Mutating a minibinder against a Tumebacillus CheX-like protein

The target is the chemotaxis phosphatase CheX-like domain-containing protein from Tumebacillus.

Target sequence: MQVNEVITAILNSAIEGSASVFPFPLTTQKPSLVKTSFPMNATAVLIGVTGDLRGRFLLVAEDSVFASVAESMYGMTLSGEMLNSFVGEIGNIVAGTMATKLSLRKFRVDITPPTVLSGSTTISGFKSAIQVPVDAGERGQLTLLLIFEE

Starting binder sequence: MRRRKRFRLGDETVTATVVDNPESDRLRIFVGVERDGEIVGLLIVEYDTRTRRARASWVYPVDPSEILKAVLKELGL

The two are predicted to dock like this:
């Protein structure tokens, strides 16, 4: 199995998993590489991936973006702990769908419980990651971050 | 958003938003519950259109039993 085929499978499964959750269209923008660290001042949900593929998946956005997403889905304004709980569960759903799509591509993985991160944080301890900006229209932009481990 | 219903259940107001998955026989329903202007509950409901079975896959911090029944009735499911 070629390394670029594995990366492509992970990327496509993550994009498809993200698109399947929301009741509105997402527009994927051009992926790019991130080396060694990813600084953020935002909210993220982190899901670990183990098995045939090893790494971490993050969905990153400002609180206002997640709040607008939640409002689209619930018709209500979420904030604070309630918004963070929503972010965690959305990450879990996206990752679960991603795992299913990877299984259809012959990669069996397990996902970890979600971890929600907020504030000024730097994610580090990796050599490479792929970031994918995702436009949610009037709600703002999210970022998918795929960190690969060997 | 394709479908959203808002209705009363006792002293609570329930808002249900249906998200179709075109690649499966399952619907995902996001349910919010308010009482006196405060959010008192959030649910994510998975509904299988083939078996006509539903479950709350995530609940915060309410007992989903009566809410789930009311949502399914209001949506005609």
């Amino acid at each position: 199995m070629q390394v670029n085929e594995v990366i492509t499978a992970i990327l496509n499964s993550a994009i498809e998993g993200s698109a399947s959750v929301f009741p509105f269209p997402l527009t994927t923008q051009k992926p790019s590489l991130v080396k060694t660290s990813f600084p953020m001042n935002a909210t993220a949900v982190l899901i670990g991936v183990t098995g045939d593929l090893r790494g971490r998946f993050l969905l990153v956005a400002e609180d206002s973006v997640f709040a607008s997403v939640a409002e689209s889905m619930y018709g209500m304004t979420l904030s604070g702990e309630m918004l963070n709980s929503f972010v965690g569960e959305i990450g879990n759903i996206v990752a679960g769908t991603m795992a299913t799509k990877l299984s259809l591509r012959k990669f069996r993985v397990d996902i970890t419980p979600p971890t929600v991160l907020s504030g000024s944080t730097t994610i580090s301890g990796f050599k490479s990651a792929i970031q994918v900006p995702v436009d949610a229209g009037e709600r703002g932009q999210l970022t998918l971050l795929l960190i690969f481990e060997e | 958003m394709r479908r959203r219903k808002r209705f009363r259940l006792g002293d609570e107001t329930v808002t249900a938003t249906v998200v179709d998955n075109p690649e499966s026989d399952r619907l995902r329903i996001f349910v919010g519950v308010e009482r006196d202007g405060e959010i008192v509950g959030l649910l994510i409901v998975e509904y299988d259109t083939r078996t006509r079975r539903a479950r709350a896959s995530w609940v915060y911090p309410v007992d989903p039993s009566e809410i789930l029944k009311a949502v399914l009735k209001e949506l005609g499911l």

All structures and binding effects described here are computed by a model rather than measured.

The first variant combines T15I, V19I and E34K, and our reading is a probable gain in predicted affinity. On the binder's second strand, T15 only grazes the target, whereas the greasier isoleucine settles against target M76. Nearby, I19 keeps valine's contact with target P23 and also reaches M73. K34, on the third strand, leans on target M76 as the glutamate did, and binder Y60 gains a hydrogen bond to target E81. Added nonpolar contact is a plausible cause, though no single mutation can take the credit. This variant becomes the working design.

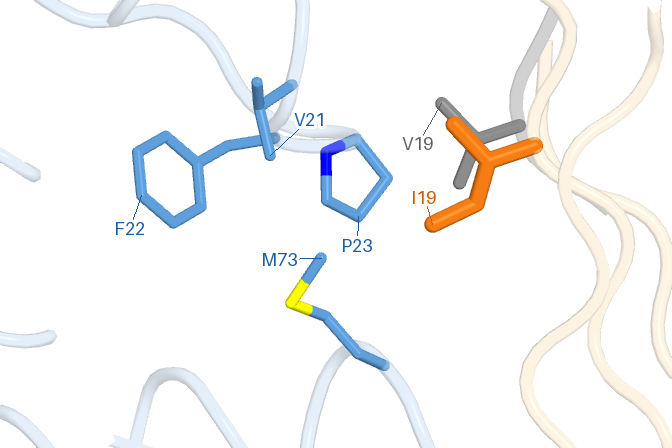
V19I near target V21, F22, P23 and M73, with the old side chain in gray, the new one in orange and target residues in blue. In every panel, a dashed line is a polar contact in that particular model; only those that persist from model to model count as bonds in the text.

Per the model, I15M, E23W and R28F probably lower affinity sharply. Methionine at binder position 15 loosens the contact with target M76. In a binder loop, W23 trades a salt bridge to target K101 for packing against S20 and K101. F28, on the third strand, touches target I93 as the arginine did, so the added aromatic rings seem a poor exchange for the charged groups. The working design stays.

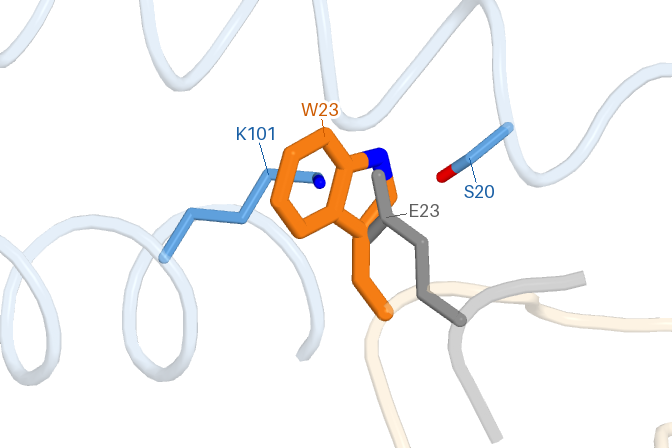
E23W beside target S20 and K101.

With E23D and W58F, predicted affinity is roughly maintained. Aspartate is one carbon shorter than glutamate and no longer reaches target K101, while F58, on the binder's fifth strand, lies against target S85 and E89 as tryptophan did. Unless the two effects cancel, neither the salt bridge nor the larger ring is essential. Neither mutation is kept.

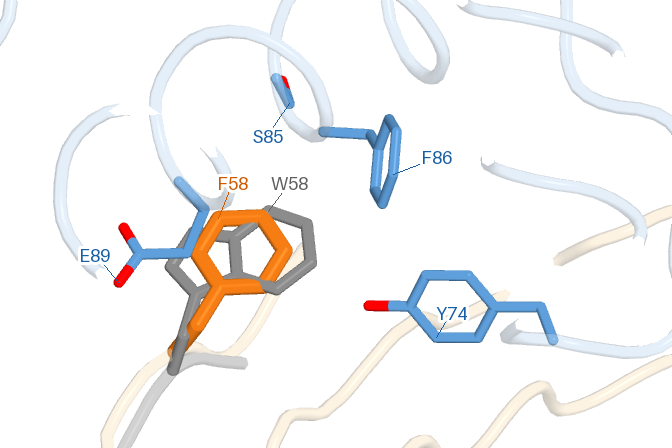
W58F with target Y74, S85, F86 and E89.

The binder with R2M, I39V and V40I should, by prediction, bind more tightly than the working design. On the first strand, M2 gives up arginine's hydrogen bond to the backbone of target S72 but stays against P23, a suitably nonpolar partner. On the fourth strand, the smaller V39 adds target L78 to its contacts with M76 and M82, and I40 brushes M82. Binder R4 and P61 gain contacts with target G75 and M82 respectively, while binder I19 loses M73 and I44 loses I93. A closer fit around the target's M76 to L78 loop may explain the gain. All three mutations carry forward.

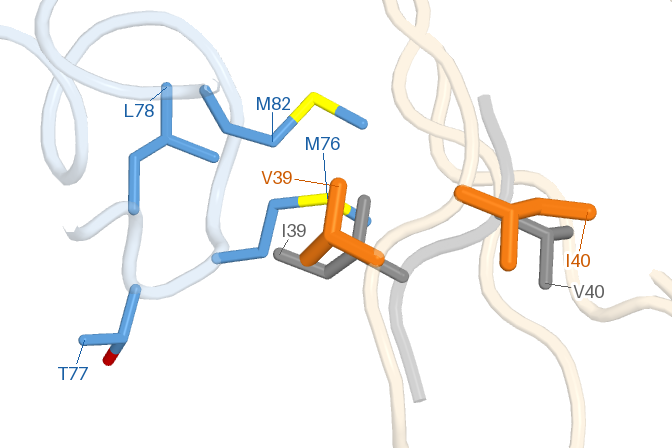
I39V and V40I beside target M76, T77, L78 and M82.

If the binder acquires E23W, V39L and L43M, the complex is predicted to be much less stable. W23 loses the salt bridge to target K101 and finds no lasting partner. L39 touches the same target residues as valine. With methionine at position 43, on the fourth strand, the binder's backbone hydrogen bond to target Y74 disappears. Since any side chain there leaves the backbone groups available, this suggests that the strand has shifted. We keep the working design.

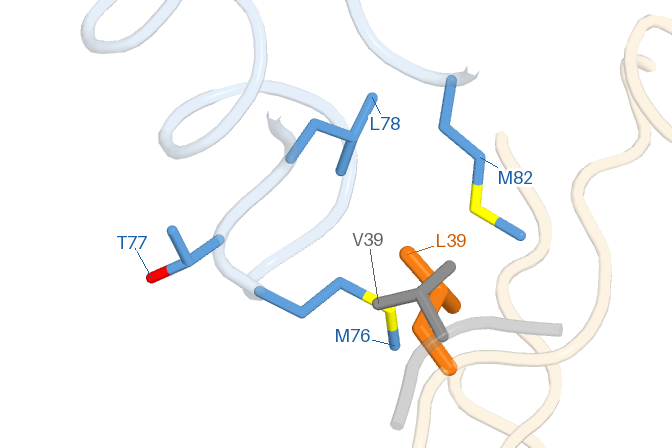
V39L beside target M76, T77, L78 and M82.

For R4N, I19Q and I40M, the direction of predicted binding is steeply downward. The short N4 loses arginine's hydrogen bond to the backbone of target S72 and its contact with G75. Q19 exchanges nonpolar packing on target P23 for a hydrogen bond to the S20 backbone, and M40 makes no lasting contact. The bonds from binder E23 to target K101 and from binder L43 to target Y74 also go. One new hydrogen bond apparently cannot pay for all this, and the variant is dropped.

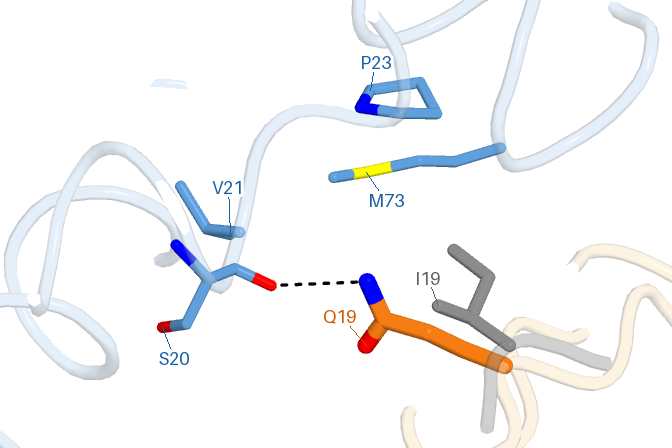
I19Q among target S20, V21, P23 and M73.

Our reading of R28K, F30W and I44L is a probable large loss in predicted affinity. K28 keeps the positive charge but loses arginine's light touch on target V21 and I93. On the third strand, W30 retains target M73 and Y74 and spreads onto F86, E89 and I93, while L44 on the fourth strand adds I93. Yet the bonds to target K101 and Y74 are lost. More contact need not mean a better fit, and the bulky tryptophan may be displacing its neighbors. Nothing is carried forward.

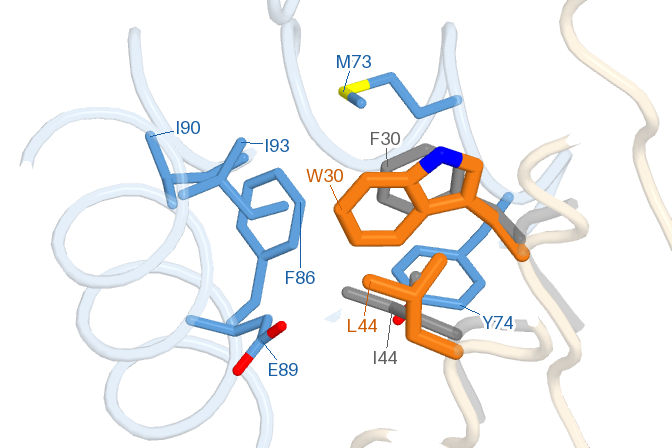
F30W and I44L facing target M73, Y74, F86, E89, I90 and I93.

Per the model, I44V, W58N and Y60Q probably lower affinity. V44 touches target I93 as well as E89. On the fifth strand, N58 leaves target S85 and E89, although binder V59 moves against them, and Q60 stays on M82 and S85 and hydrogen-bonds to the latter. Binder L43 loses its bond to target Y74. Broad aromatic rings may cover this target helix better than small amides do. The working design is unchanged.

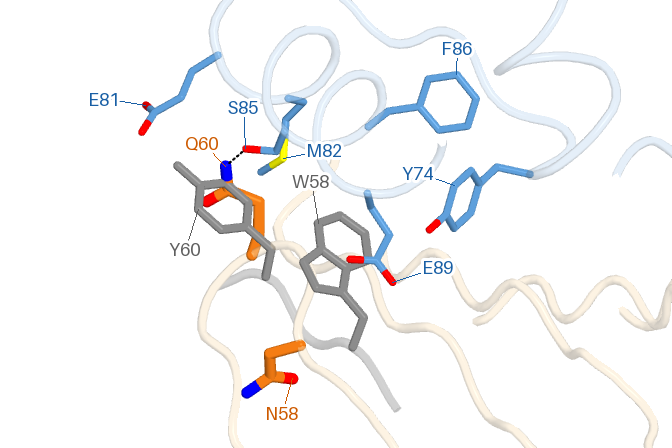
Y60Q and W58N with target Y74, E81, M82, S85, F86 and E89.

With R6L and R28L, predicted affinity decreases greatly. Binder R6, on the first strand, only skims target G75, and R28 only skims V21 and I93. Neither leucine holds a contact, and binder R4 slips off target G75. These small changes do not explain so large a drop, though the arginines may matter through their charge or their support of the binder's sheet. Both arginines stay.

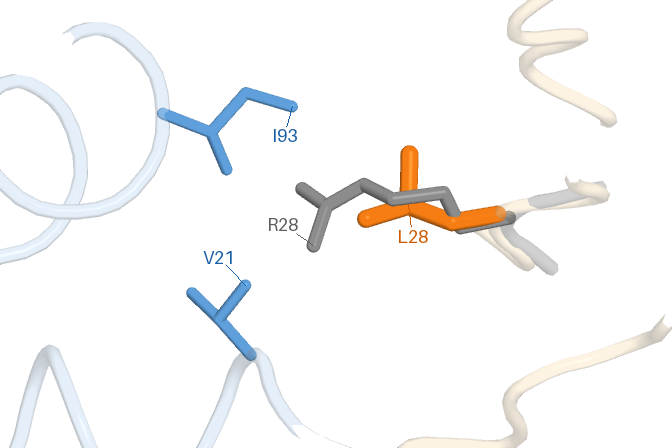
R28L near target V21 and I93.

The binder with I44V and P61G is expected to bind more tightly than the working design. V44 moves from the charged target E89 to I93, a better chemical match for valine, and binder F30 also reaches I93. In the loop after the fifth strand, G61 gives up proline's contact with target M82, but its flexibility may help the sheet settle. I44V also appeared in the weaker variant with W58N and Y60Q, so it does not guarantee a gain. Both mutations join the working design.

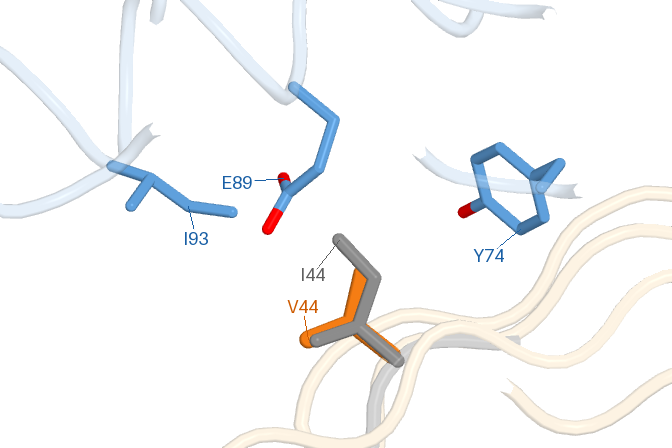
I44V with target Y74, E89 and I93.

If the binder acquires M2F, R28M and L42R, the predicted complex is far less stable. The model cannot place this binder reliably, so we can reason only from the old contacts. Binder M2 rests on target P23 and R28 on I93, while L42, on the fourth strand, nestles among target Y74, L78 and M82. Putting a charge into that hydrophobic patch is a likely problem, though it is not tested alone. The variant is set aside.

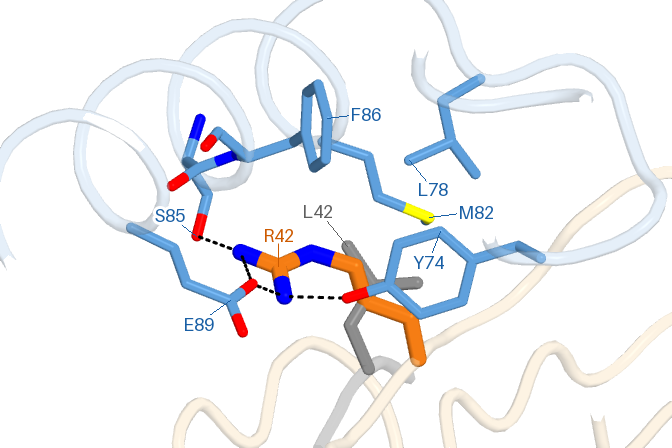
L42R among target Y74, L78, M82, S85, F86 and E89.

For R6Q and L43I, predicted binding shows no real movement. Q6 loses only a faint contact with target G75, and I43 preserves the backbone hydrogen bond to target Y74. Position 6 thus seems not to need arginine, which points to R28L, or to leucine itself at position 6, in the earlier double-leucine variant. The working design stays.

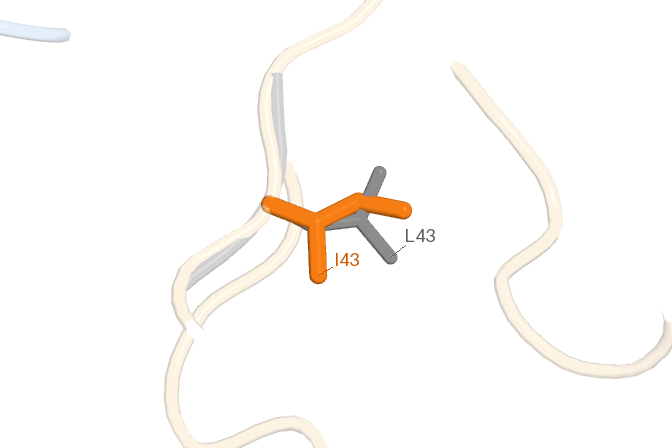
L43I, with no target residue close enough to be drawn.

Our reading of R4S, F30D and V33M is a probable large loss in predicted affinity. Again there is no dependable model of the complex. Serine is probably too short to replace binder R4 at target S72 and G75, and aspartate puts a charge where binder F30 meets the hydrophobic target M73, Y74 and I93. V33, on the third strand, has only a marginal contact with target M76 to lose. None of these mutations is kept.

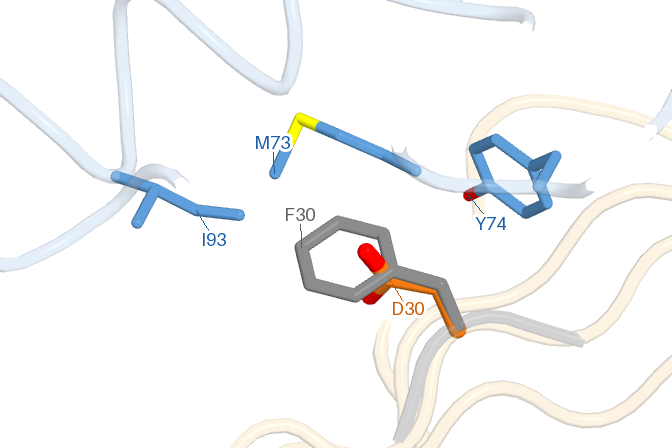
F30D laid onto the working design's pose, with target M73, Y74 and I93.

Per the model, V45I, E46T and W58F probably lower affinity. Binder positions 45 and 46, on the fourth strand, hold no target contact before or after, and F58 still covers target S85 and E89. The losses lie elsewhere: binder L43 loses its bond to target Y74, V44 leaves I93, and Y60 no longer packs against E81. Because W58F was tolerated alongside E23D, an indirect effect of the strand mutations is plausible. We keep the working design.

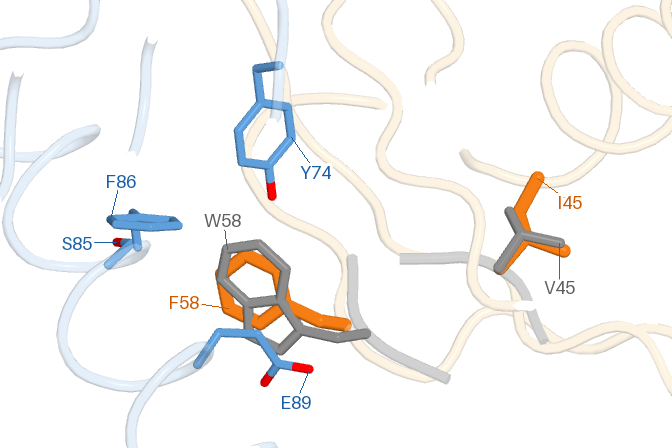
W58F and V45I, with target Y74, S85, F86 and E89.

With R4T, I15R and I40W, predicted affinity decreases greatly. T4 loses target S72 and G75. R15 abandons target M76 for Y74, G75 and a hydrogen bond to the M73 backbone, and W40 finds no lasting partner. Binder W58 gains a hydrogen bond to target S85, but binder I19, V39 and V44 lose target P23, L78 and I93 respectively. New polar bonds again appear not to compensate for lost hydrophobic packing. The variant is dropped.

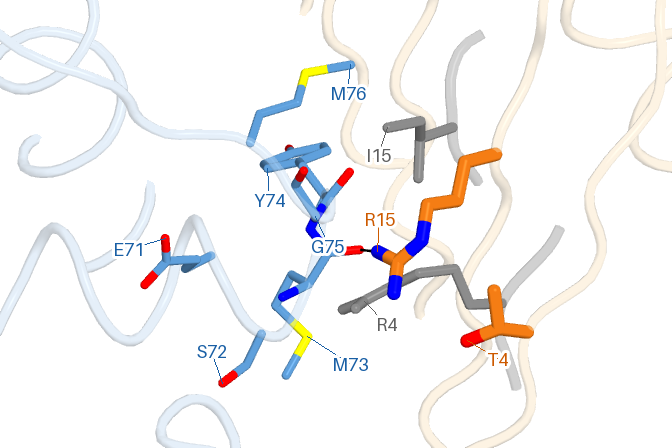
I15R and R4T along target E71, S72, M73, Y74, G75 and M76.

The binder with R28M and V39L is expected to bind much less tightly than the working design. M28 still touches target I93, and L39 still touches M76, L78 and M82. The only bond lost is from binder Y60 to target E81, so the contacts explain little. Both mutations have appeared in other much weaker variants, and we cannot separate their effects. Neither is kept.

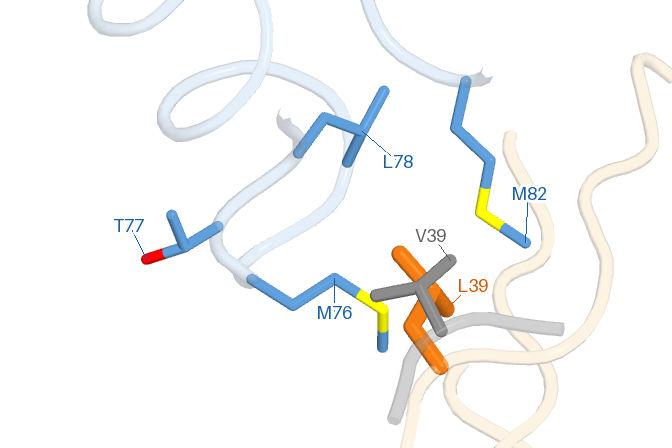
V39L against target M76, T77, L78 and M82.

The best design overall carries R2M, T15I, V19I, E34K, I39V, V40I, I44V and P61G. It is predicted to bind far better than the starting binder, and its interface is modelled with confidence.

Final binder sequence: MMRRKRFRLGDETVIATVIDNPESDRLRIFVGVKRDGEVIGLLVVEYDTRTRRARASWVYGVDPSEILKAVLKELGL

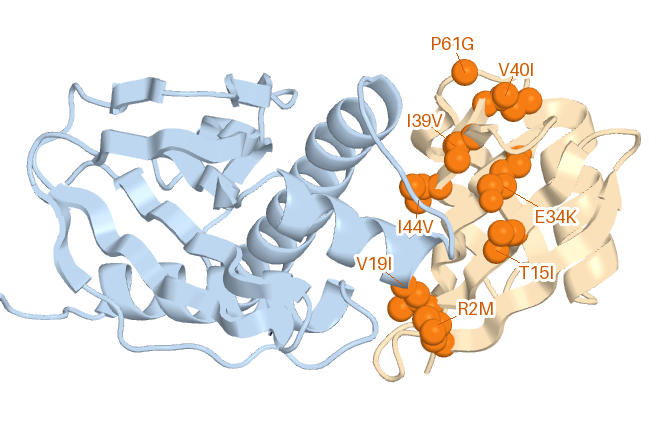
The final complex, with the target in pale blue, the binder in pale orange and side chains that differ from the start as orange spheres.

The predictions favor a binder sheet that lays well-fitted hydrophobic side chains across the target's helices and loops. Binder F30 and V44 cover the region of target M73, Y74 and I93. Binder L42, V39 and I15 cover target Y74, M76, L78 and M82, and binder M2 and I19 meet target P23. Aromatic residues at binder positions 58 and 60 suit the helix bearing target E81, S85 and E89, with phenylalanine apparently tolerable at 58.

Among polar features, the predictions favor hydrogen bonds from binder R4 and T17 to the backbone of target S72 and M73, and from the backbone of binder position 43 to target Y74. Every variant replacing binder R4 or R28 fares much worse, although other mutations always come along. The salt bridge from binder E23 to target K101 looks more dispensable. The changes to avoid, according to these predictions, are charges at binder positions 15, 30 and 42, small amides in place of the aromatic pair, and bulkier residues such as tryptophan at 30 or leucine at 39, which may disturb the fit even while keeping their contacts.